# Designing a nanobody against UPF0260 protein U91I_02335

Target, UPF0260 protein U91I_02335 from Alphaproteobacteria: MVDAPYWKTKTLEQMSPTEWESLCDGCGKCCVFTLEDADNGQLYRTDVACKLLDGKTGLCSDYANRKKHVPDCVKLTPKKVPKLDWLPTTCAYRLVANGEDLRWWHPLVSGDPKTVHVANASVRNKTRPQGRMKEAGLMKRIVQWPDPLDKPPKGYKRKRSKS

Starting nanobody, numbered sequentially along the chain: QVQLVESGGGSVQPGESLRLSCQASGRNSFKTDMAWYRQAPGKQRELVARISILGSTTYGDSAWGRFTISRDNTRNTVYLQMTSLNVEDTAVYYCNGVRRIYVGADDRGDYWGRGTQVTVSS

Folding the sequences together gives this model.
């Protein structure tokens, strides 16, 4: 009998630490500043990144110590994920918590860590650092992040495993 | 994880003034819009005044022209200066903070103080 992948058979609470961390697709979307409209609660994403986000990789530059530098940075837990309505709609933790499957471009599905970028699901090479930017500057950086590709682009080939 | 503590309430006579204070503490208290709300017995909670992170102000109908909201970001304190008080201003006044700017935050944040009583009577 073929074993189903752990994200289809386990709840978030049942995952090991390794399984939990492997759900992150490296999109970097949770590491850009978000603004909330005071009147209607609407969320607006910016292209301005957390000081720890490496813009060339889309990954946190010091994940293990991130709260020392950014004390309010999220630590995702199974209990918190359903309550964080600001998580990107493409976030694997959010998808699995809602009973949805991982997308074609997720590294666990594709076998390739770069497919999140190929699908236009990541912020890699599309952000700028906060620098000395303050609130008014952030408001000028509101952007529309596009929906990821639903299917692999024509001609895209999954990388072969090195055997 | 923002804590809000109001002070400055009390009993006054019509026509007098009061200044309410709200001390904010905790992580990211400086990244919130702040507001004063009030609730009189038997009435719904209503906005009195709001001040954005950038200092922009908005006033509820009952407060316009008589009340002034201000903030001191170095002390993490928001004030409501109330003048020309009348009996209809009798209420519990609540400080409110809402986080408007964040990146990957544990807590999206809608914070309320416990309130301070203002009583206007002759």
């Amino acid at each position: 009998m073929v074993d189903a992948p752990y994200w289809k058979t386990k709840t978030l609470e049942q995952m090991s630490p390794t399984e939990w961390e492997s759900l992150c697709d490296g999109c970097g979307k949770c590491c850009v500043f978000t603004l909330e409209d005071a009147d209607n609660g609407q969320l607006y994403r910016t292209d301005v990144a957390c000081k720890l986000l490496d813009g060339k990789t889309g990954l946190c530059s010091d994940y293990a110590n991130r709260k020392k530098h950014v004390p309010d940075c999220v630590k995702l837990t199974p209990k918190k994920v359903p309550k964080l309505d600001w998580l990107p709609t493409t976030c694997a933790y959010r998808l699995v918590a809602n009973g949805e499957d991982l997308r074609w471009w997720h590294p666990l599905v594709s076998g390739d860590p770069k497919t999140v970028h190929v699908a236009n699901a990541s912020v890699r090479n599309k952000t700028r650092p906060q620098g000395r930017m303050k609130e008014a500057g952030l408001m000028k950086r509101i952007v529309q992040w596009p929906d990821p590709l639903d299917k692999p682009p024509k001609g895209y080939k999954r990388k072969r495993s090195k055997s | 994880q923002v804590q809000l503590v109001e002070s400055g309430g009390g009993s006054v006579q019509p026509g007098e003034s009061l200044r309410l204070s709200c001390q904010a503490s905790g992580r990211n208290s400086f990244k919130t819009d702040m507001a004063w709300y009030r609730q009189a017995p038997g009435k719904q909670r209503e906005l009195v005044a709001r001040i954005s992170i950038l200092g922009s102000t908005t006033y509820g109908d009952s407060a316009w022209g008589r009340f002034t909201i201000s903030r001191d970001n170095t002390r993490n304190t928001v004030y409501l200066q109330m003048t020309s008080l009348n009996v209809e201003d009798t209420a519990v006044y609540y400080c409110n903070g809402v986080r408007r700017i964040y990146v990957g935050a544990d807590d999206r944040g809608d914070y309320w103080g416990r309130g301070t009583q203002v009583t206007v009577s002759s």

All structures and binding changes here are computed predictions, and none has been checked by measurement.

## The CDR3 strand and its flanks

If we swap in Y102S, does the binder hold the target any differently?

Result: Yes, it is predicted to lose hold. In CDR3, Tyr102 pairs its backbone with target Thr34 and packs against Thr34 and Trp86. Serine leaves no reliable pose, suggesting that the ring matters as well as the backbone. The starting sequence remains the working design.

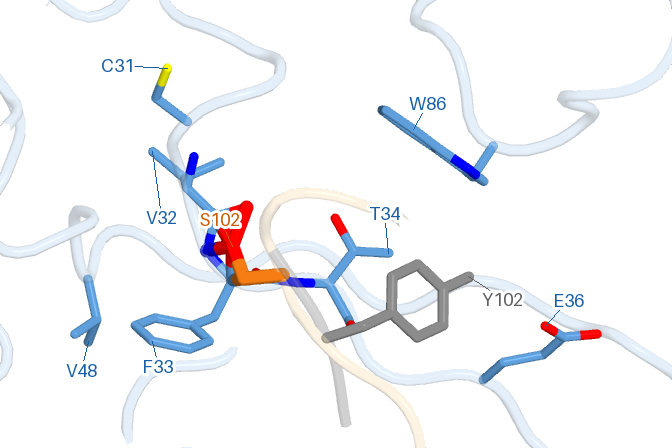
Y102S near target Thr34 and Trp86, with the old side chain gray, the new one orange and target residues blue. In every panel, a dashed line is a polar contact in that particular model; the description keeps to bonds found in a majority of the models.

Does I101D/R108F weaken binding?

Result: Yes, in the prediction it does. Binder Ile101 rests against target Leu35, Glu135 and Leu138, while Arg108 forms salt bridges with target Glu36 and Asp85. The candidate has no dependable placement; either lost packing or lost charge pairing could be responsible.

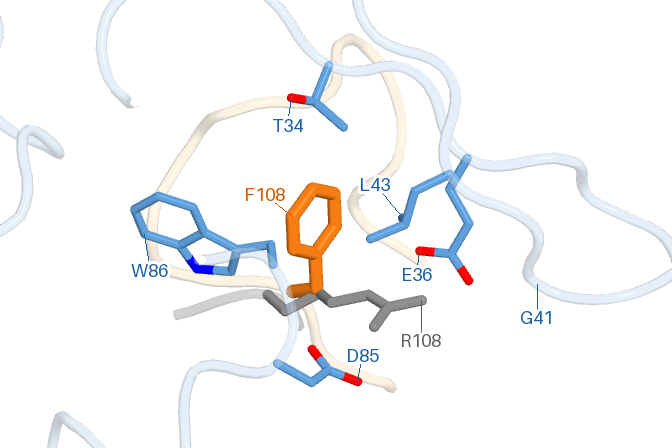
R108F, overlaid on the earlier pose, near target Glu36 and Asp85.

Will Y102E let the binder engage the target more strongly?

Result: No, less strongly, as modelled. The pose becomes uncertain. Glutamate probably cannot replace the ring against target Trp86, and it adds negative charge near target Glu36.

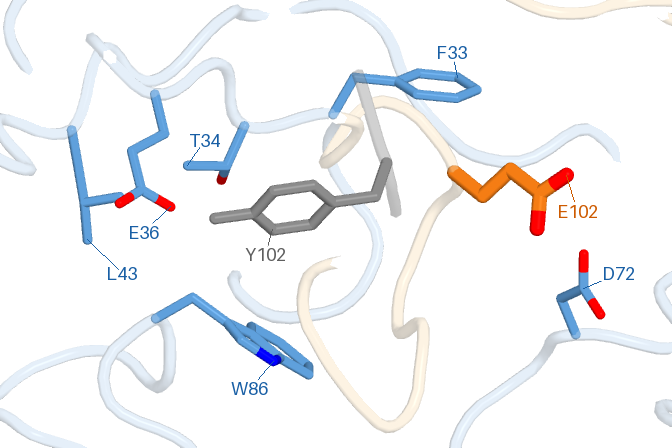
Y102E near target Thr34, Glu36 and Trp86.

Does N28S/R100Q reduce how well the binder holds on?

Result: Yes, the predicted hold is reduced. Asn28 in CDR1 hydrogen-bonds to target Asp72. Arg100 in CDR3 meets target Glu36 through both backbone and salt bridge, and packs on Ala38. Glutamine cannot form that bridge, but with two substitutions and no settled pose, the cause stays open.

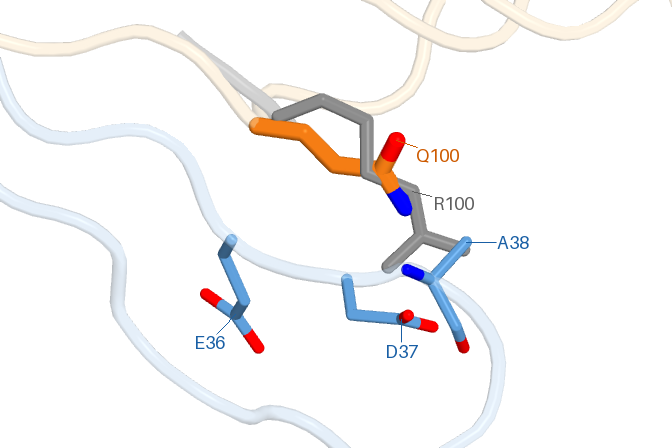
R100Q beside target Glu36, Asp37 and Ala38.

With I101K/R108K swapped in, does the hold change?

Result: Yes, the binder is expected to lose hold, and its placement is unclear. Lysine preserves the charge that Arg108 offers target Glu36 and Asp85, though with different geometry, and at 101 it brings charge to a largely nonpolar contact. Either could hurt.

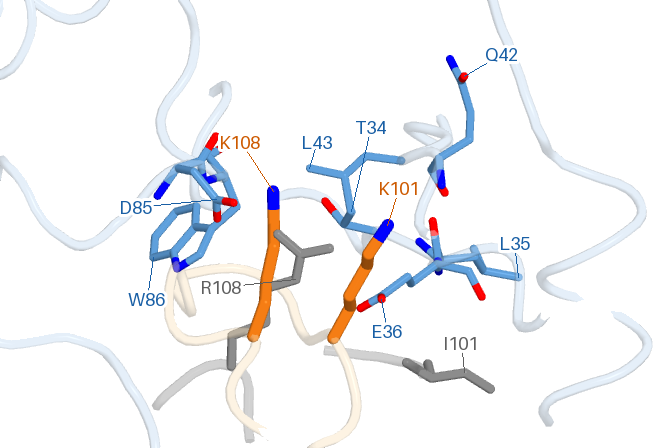
I101K/R108K, overlaid on the earlier pose, near target Leu35, Glu36 and Asp85.

Does I101Q weaken binding?

Result: Yes, computed binding weakens. No convincing pose emerges. Glutamine is uncharged but polar, so target Leu35 and Leu138 may need isoleucine's greasy, branched surface.

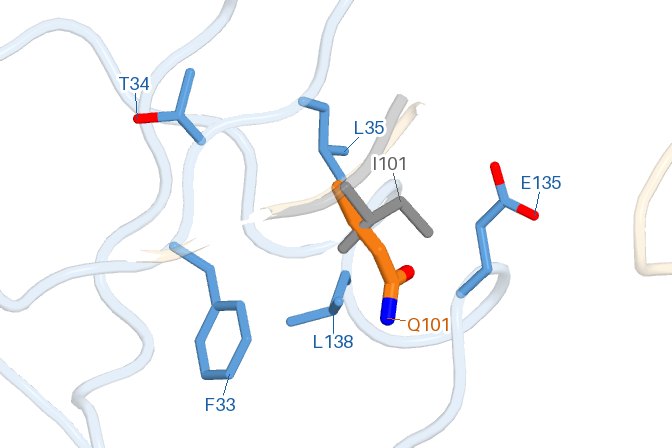
I101Q near target Leu35, Glu135 and Leu138.

Will R100I make the binder engage more strongly?

Result: No, less strongly, by prediction. Isoleucine could in principle pack on target Ala38, but cannot pair with the charge of Glu36. The candidate lacks a trustworthy pose, which hints that this salt bridge helps.

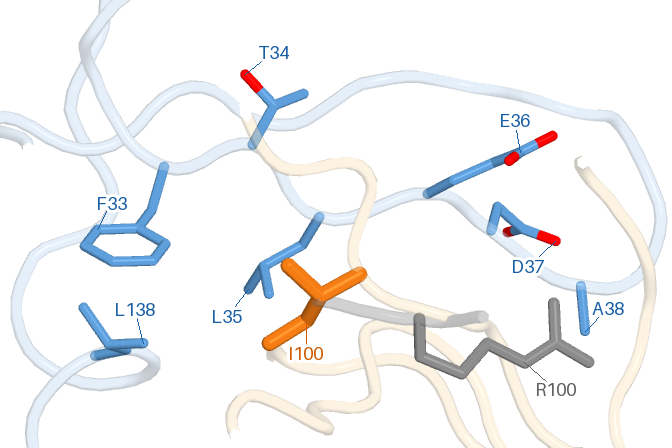
R100I beside target Glu36 and Ala38.

Does I101K alone loosen the binder's hold?

Result: Yes, the modelled hold is reduced, with the pose again unresolved. Target Glu135 might seem a partner for lysine, yet packing against the neighbouring leucines appears to count for more. None of these candidates displaces the working design.

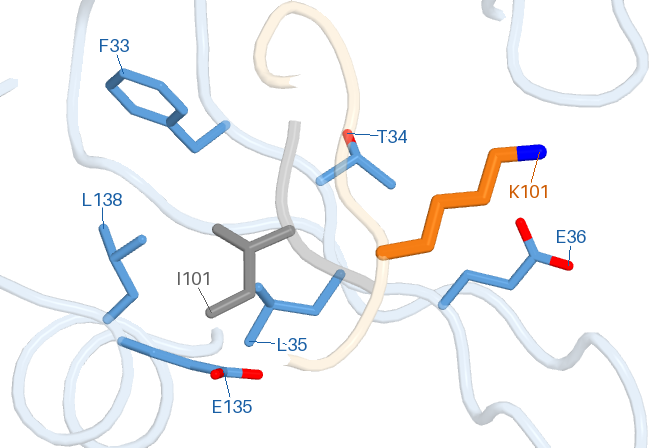
I101K near target Leu35, Glu135 and Leu138.

## CDR2 and the middle of CDR3

If we swap in L54Y, does the binder hold on differently?

Result: Yes, it is predicted to lose hold. Leu54 in CDR2 lies against Met139 on a target helix. Tyrosine yields no clear binding mode, perhaps because its larger, rigid ring fits poorly there.

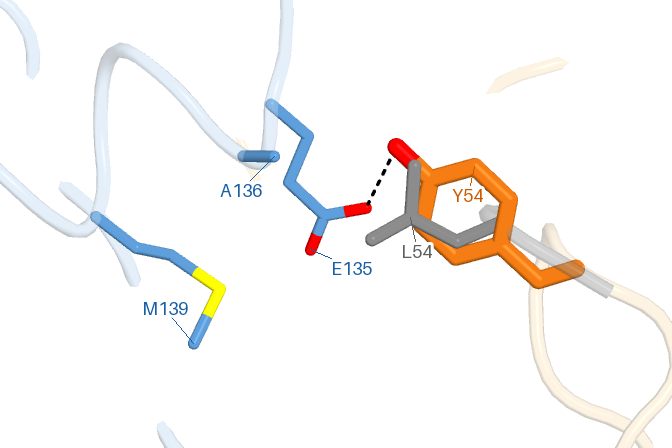
L54Y near target Glu135, Ala136 and Met139.

Does I53K/Y102L weaken binding?

Result: Yes, according to the calculation. Ile53 in CDR2 packs on target Glu135, and Tyr102 on target Thr34 and Trp86. The candidate cannot be placed reliably. Leucine may be a poor substitute for the ring, although Lys53 could equally be at fault.

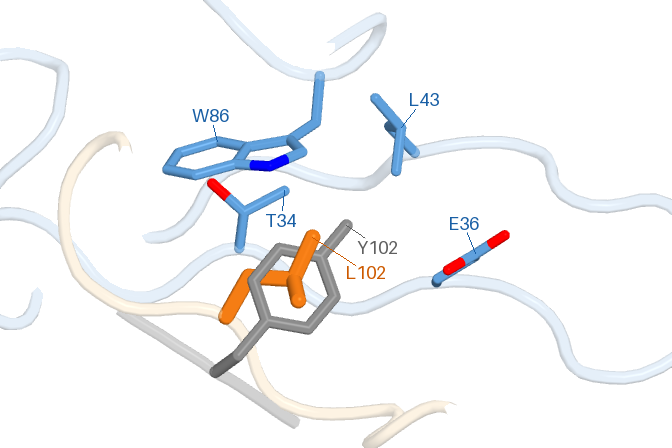
Y102L near target Thr34 and Trp86.

Will V103A let the binder engage more strongly?

Result: Yes, far more strongly, in the prediction. Val103 in CDR3 touches target Cys31, Val32 and Phe33; alanine touches only Phe33. Elsewhere, binder Phe30 gains packing on target Ala136 and Met139, and binder Thr32 bonds to the target's Glu36 backbone. Binder Arg27 leaves target Pro71, while Asn28 and Arg99 release target Asp72.

The smaller side chain plausibly relieves crowding and lets the loops settle differently. This candidate becomes the working design.

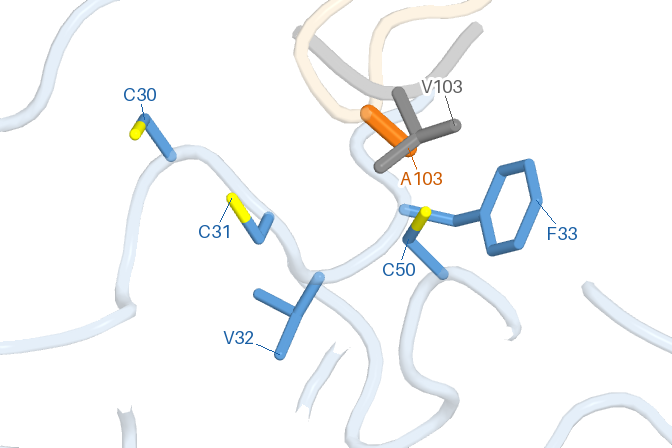
V103A beside target Cys31, Val32 and Phe33.

Does R50N/V98S reduce the binder's hold?

Result: Yes, the predicted hold is greatly reduced. In the working design, Arg50 in CDR2 forms a salt bridge with target Asp39, and Val98 in CDR3 packs on target Ala38. No credible pose survives. Both contacts on this loop probably suffer, but their shares cannot be separated.

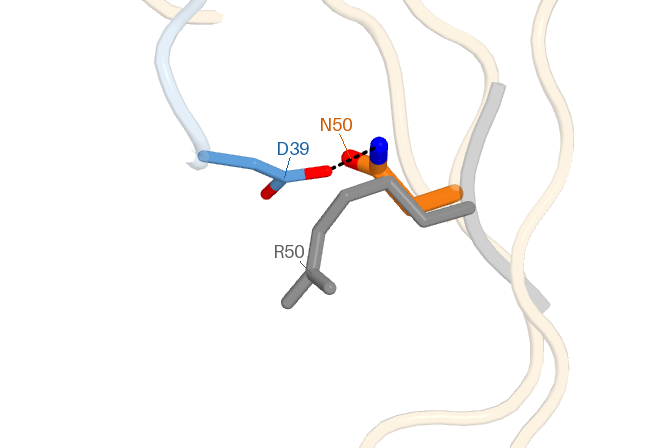
R50N beside target Asp39.

With S52G swapped in, is the hold any different?

Result: Yes, the modelled binder loses much of its hold. Ser52 in CDR2 only grazes target Asp37, and glycine makes no lasting contact. Packing of binder Phe30 on target Ala136 and of binder Arg50 on target Asp39 also disappears. So faint a direct contact hardly explains the drop; glycine may make CDR2 too flexible.

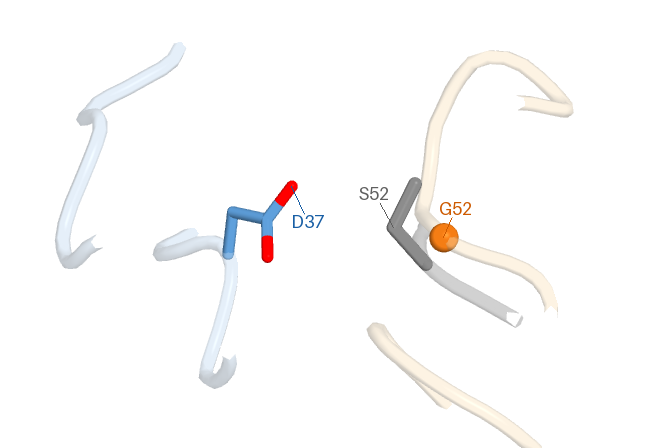
S52G near target Asp37.

## CDR1 and the far end of CDR3

Does D106M weaken binding?

Result: Yes, predicted binding weakens sharply. In the working design, Asp106 in CDR3 packs on target Leu84, whereas methionine merely brushes target Asp72. Binder Arg100 gains a salt bridge with target Glu36 and packing on Ala38, without compensating. The contacts leave the size of the loss unexplained, though aspartate may help shape the loop.

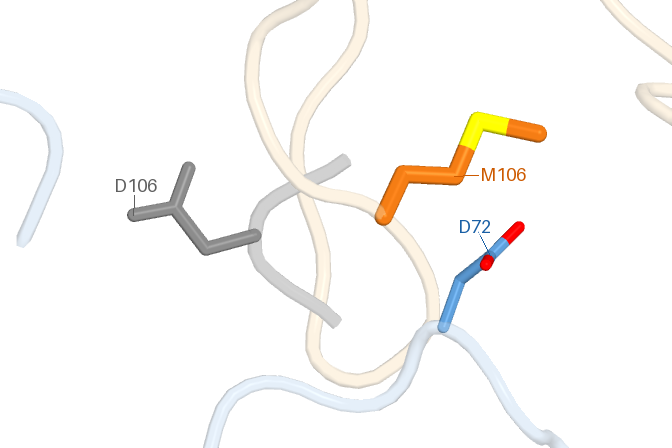
D106M near target Asp72, with the old binder overlaid on the new pose.

Will N28G/F30W let the binder engage more strongly?

Result: No, far less strongly, as computed. In CDR1, residue 28 trades a glancing contact with target Glu135 for one with Asp72. Phe30 sits on target Glu135, Ala136 and Met139, but tryptophan lands on Lys134 and Leu138, and the pose shifts.

Binder Lys31 and Arg100 gain salt bridges and Leu54 gains packing, yet binder Thr32 and Asp33 lose their bonds to the target backbone. Tryptophan's bulk or glycine's flexibility could drive the move.

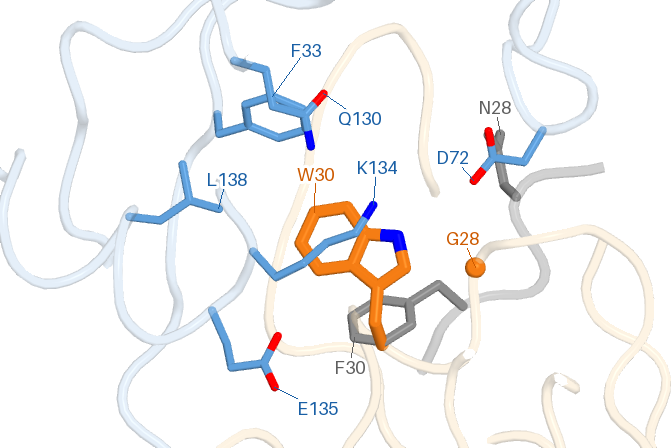
N28G/F30W near target Asp72, Lys134, Glu135 and Leu138, with the old binder overlaid on the new pose.

Does D33N/A105R reduce how well the binder holds on?

Result: No, the predicted hold becomes firmer. Asp33 in CDR1 sits close to the like charge of target Asp37. Asparagine keeps the packing and the bond to the target's Ala38 backbone, and adds hydrogen bonds to Asp37 and Asp39. In CDR3, Arg105 retains alanine's contact with target Asp72 and adds a salt bridge to Glu135.

Both substitutions seem suited to this acidic surface, though neither is tested alone. The pair joins V103A in the working design.

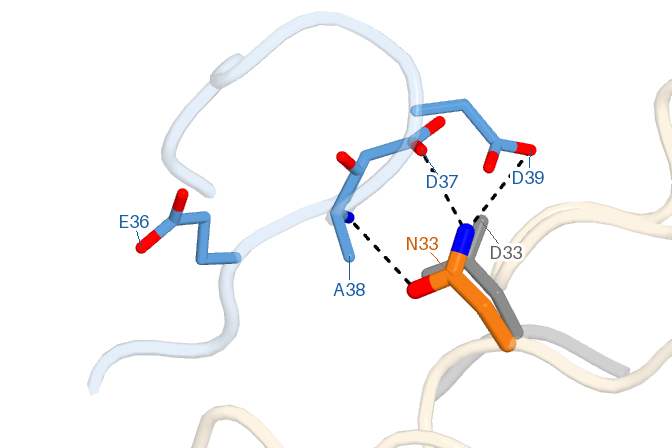
D33N beside target Asp37, Ala38 and Asp39.

If we swap in G104F/R105F, does the hold change?

Result: Yes, a large loss of hold is predicted. Gly104 in CDR3 makes backbone hydrogen bonds with target Cys30 and Val74, a close approach that may leave no room for a ring. Phe105 also cannot keep the salt bridge to target Glu135. With no firm pose, either could be the cause.

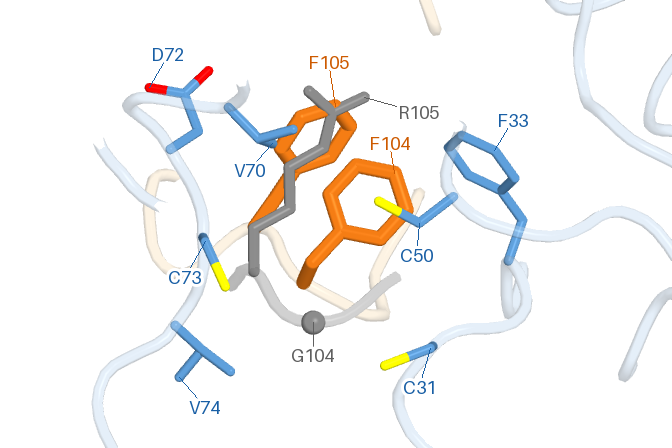
G104F/R105F near target Cys31, Asp72 and Val74.

Does N33H/Y102G weaken binding?

Result: Yes, greatly, in the prediction. The binder finds no assured position. Histidine may disturb Asn33's bonds to target Asp37 and Asp39, while glycine removes the ring that packs on target Thr34, Glu36 and Trp86 and hydrogen-bonds to Glu36. Their effects cannot be told apart, and the working design stays.

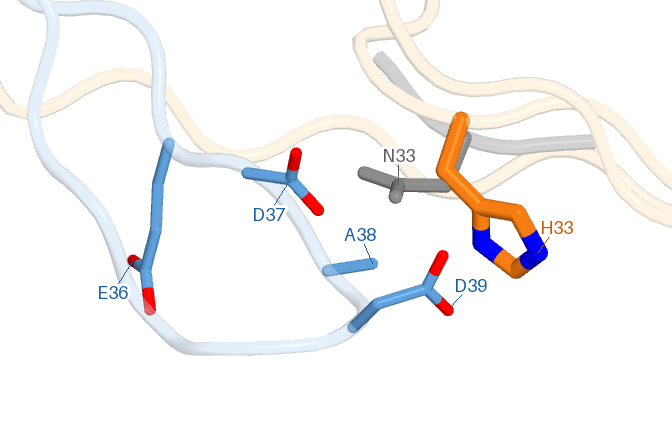
N33H beside target Asp37, Ala38 and Asp39.

## The whole interface

The best design carries D33N/V103A/A105R. It is predicted to bind far better than the start, with a confidently modelled interface.

Final sequence: QVQLVESGGGSVQPGESLRLSCQASGRNSFKTNMAWYRQAPGKQRELVARISILGSTTYGDSAWGRFTISRDNTRNTVYLQMTSLNVEDTAVYYCNGVRRIYAGRDDRGDYWGRGTQVTVSS

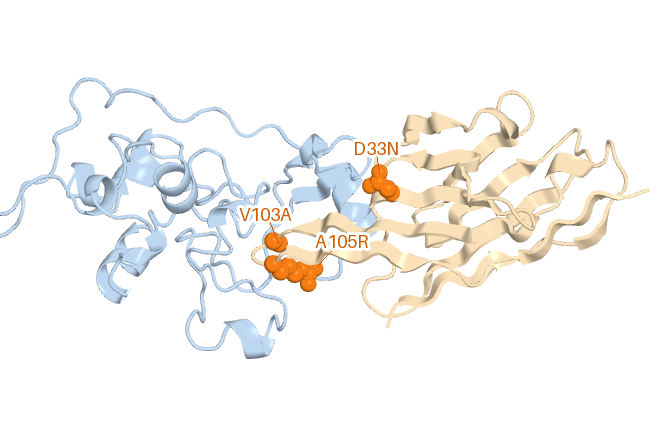
The final complex, with the target pale blue, the binder pale orange and side chains that differ from the start as orange spheres.

The predictions favor a CDR3 whose backbone pairs with target Thr34 and Glu36, through binder Tyr102 and Arg100, and with target Cys30 and Val74, through Gly104. Along that stretch they favor nonpolar Ile101 against target Phe33 and Leu35, aromatic Tyr102 against target Trp86, and small residues at 103 and 104.

Around this core, the favored design answers the target's acidic residues with binder arginines: Arg50 for Asp39, Arg99 and Arg105 for Glu135, Arg100 for Glu36, and Arg108 for Glu36 and Asp85. Neutral binder Asn33 bonds to target Asp37 and Asp39, while binder Phe30 and Ile53 cover target Met139.

The predictions argue against polar or charged residues at binder position 101, losing the ring at 102 or the arginine at 100, and placing glycine at 52, tyrosine at 54 or methionine at 106. Extra bulk at 30 or 104 also looks unfavorable, although that evidence comes only from paired substitutions.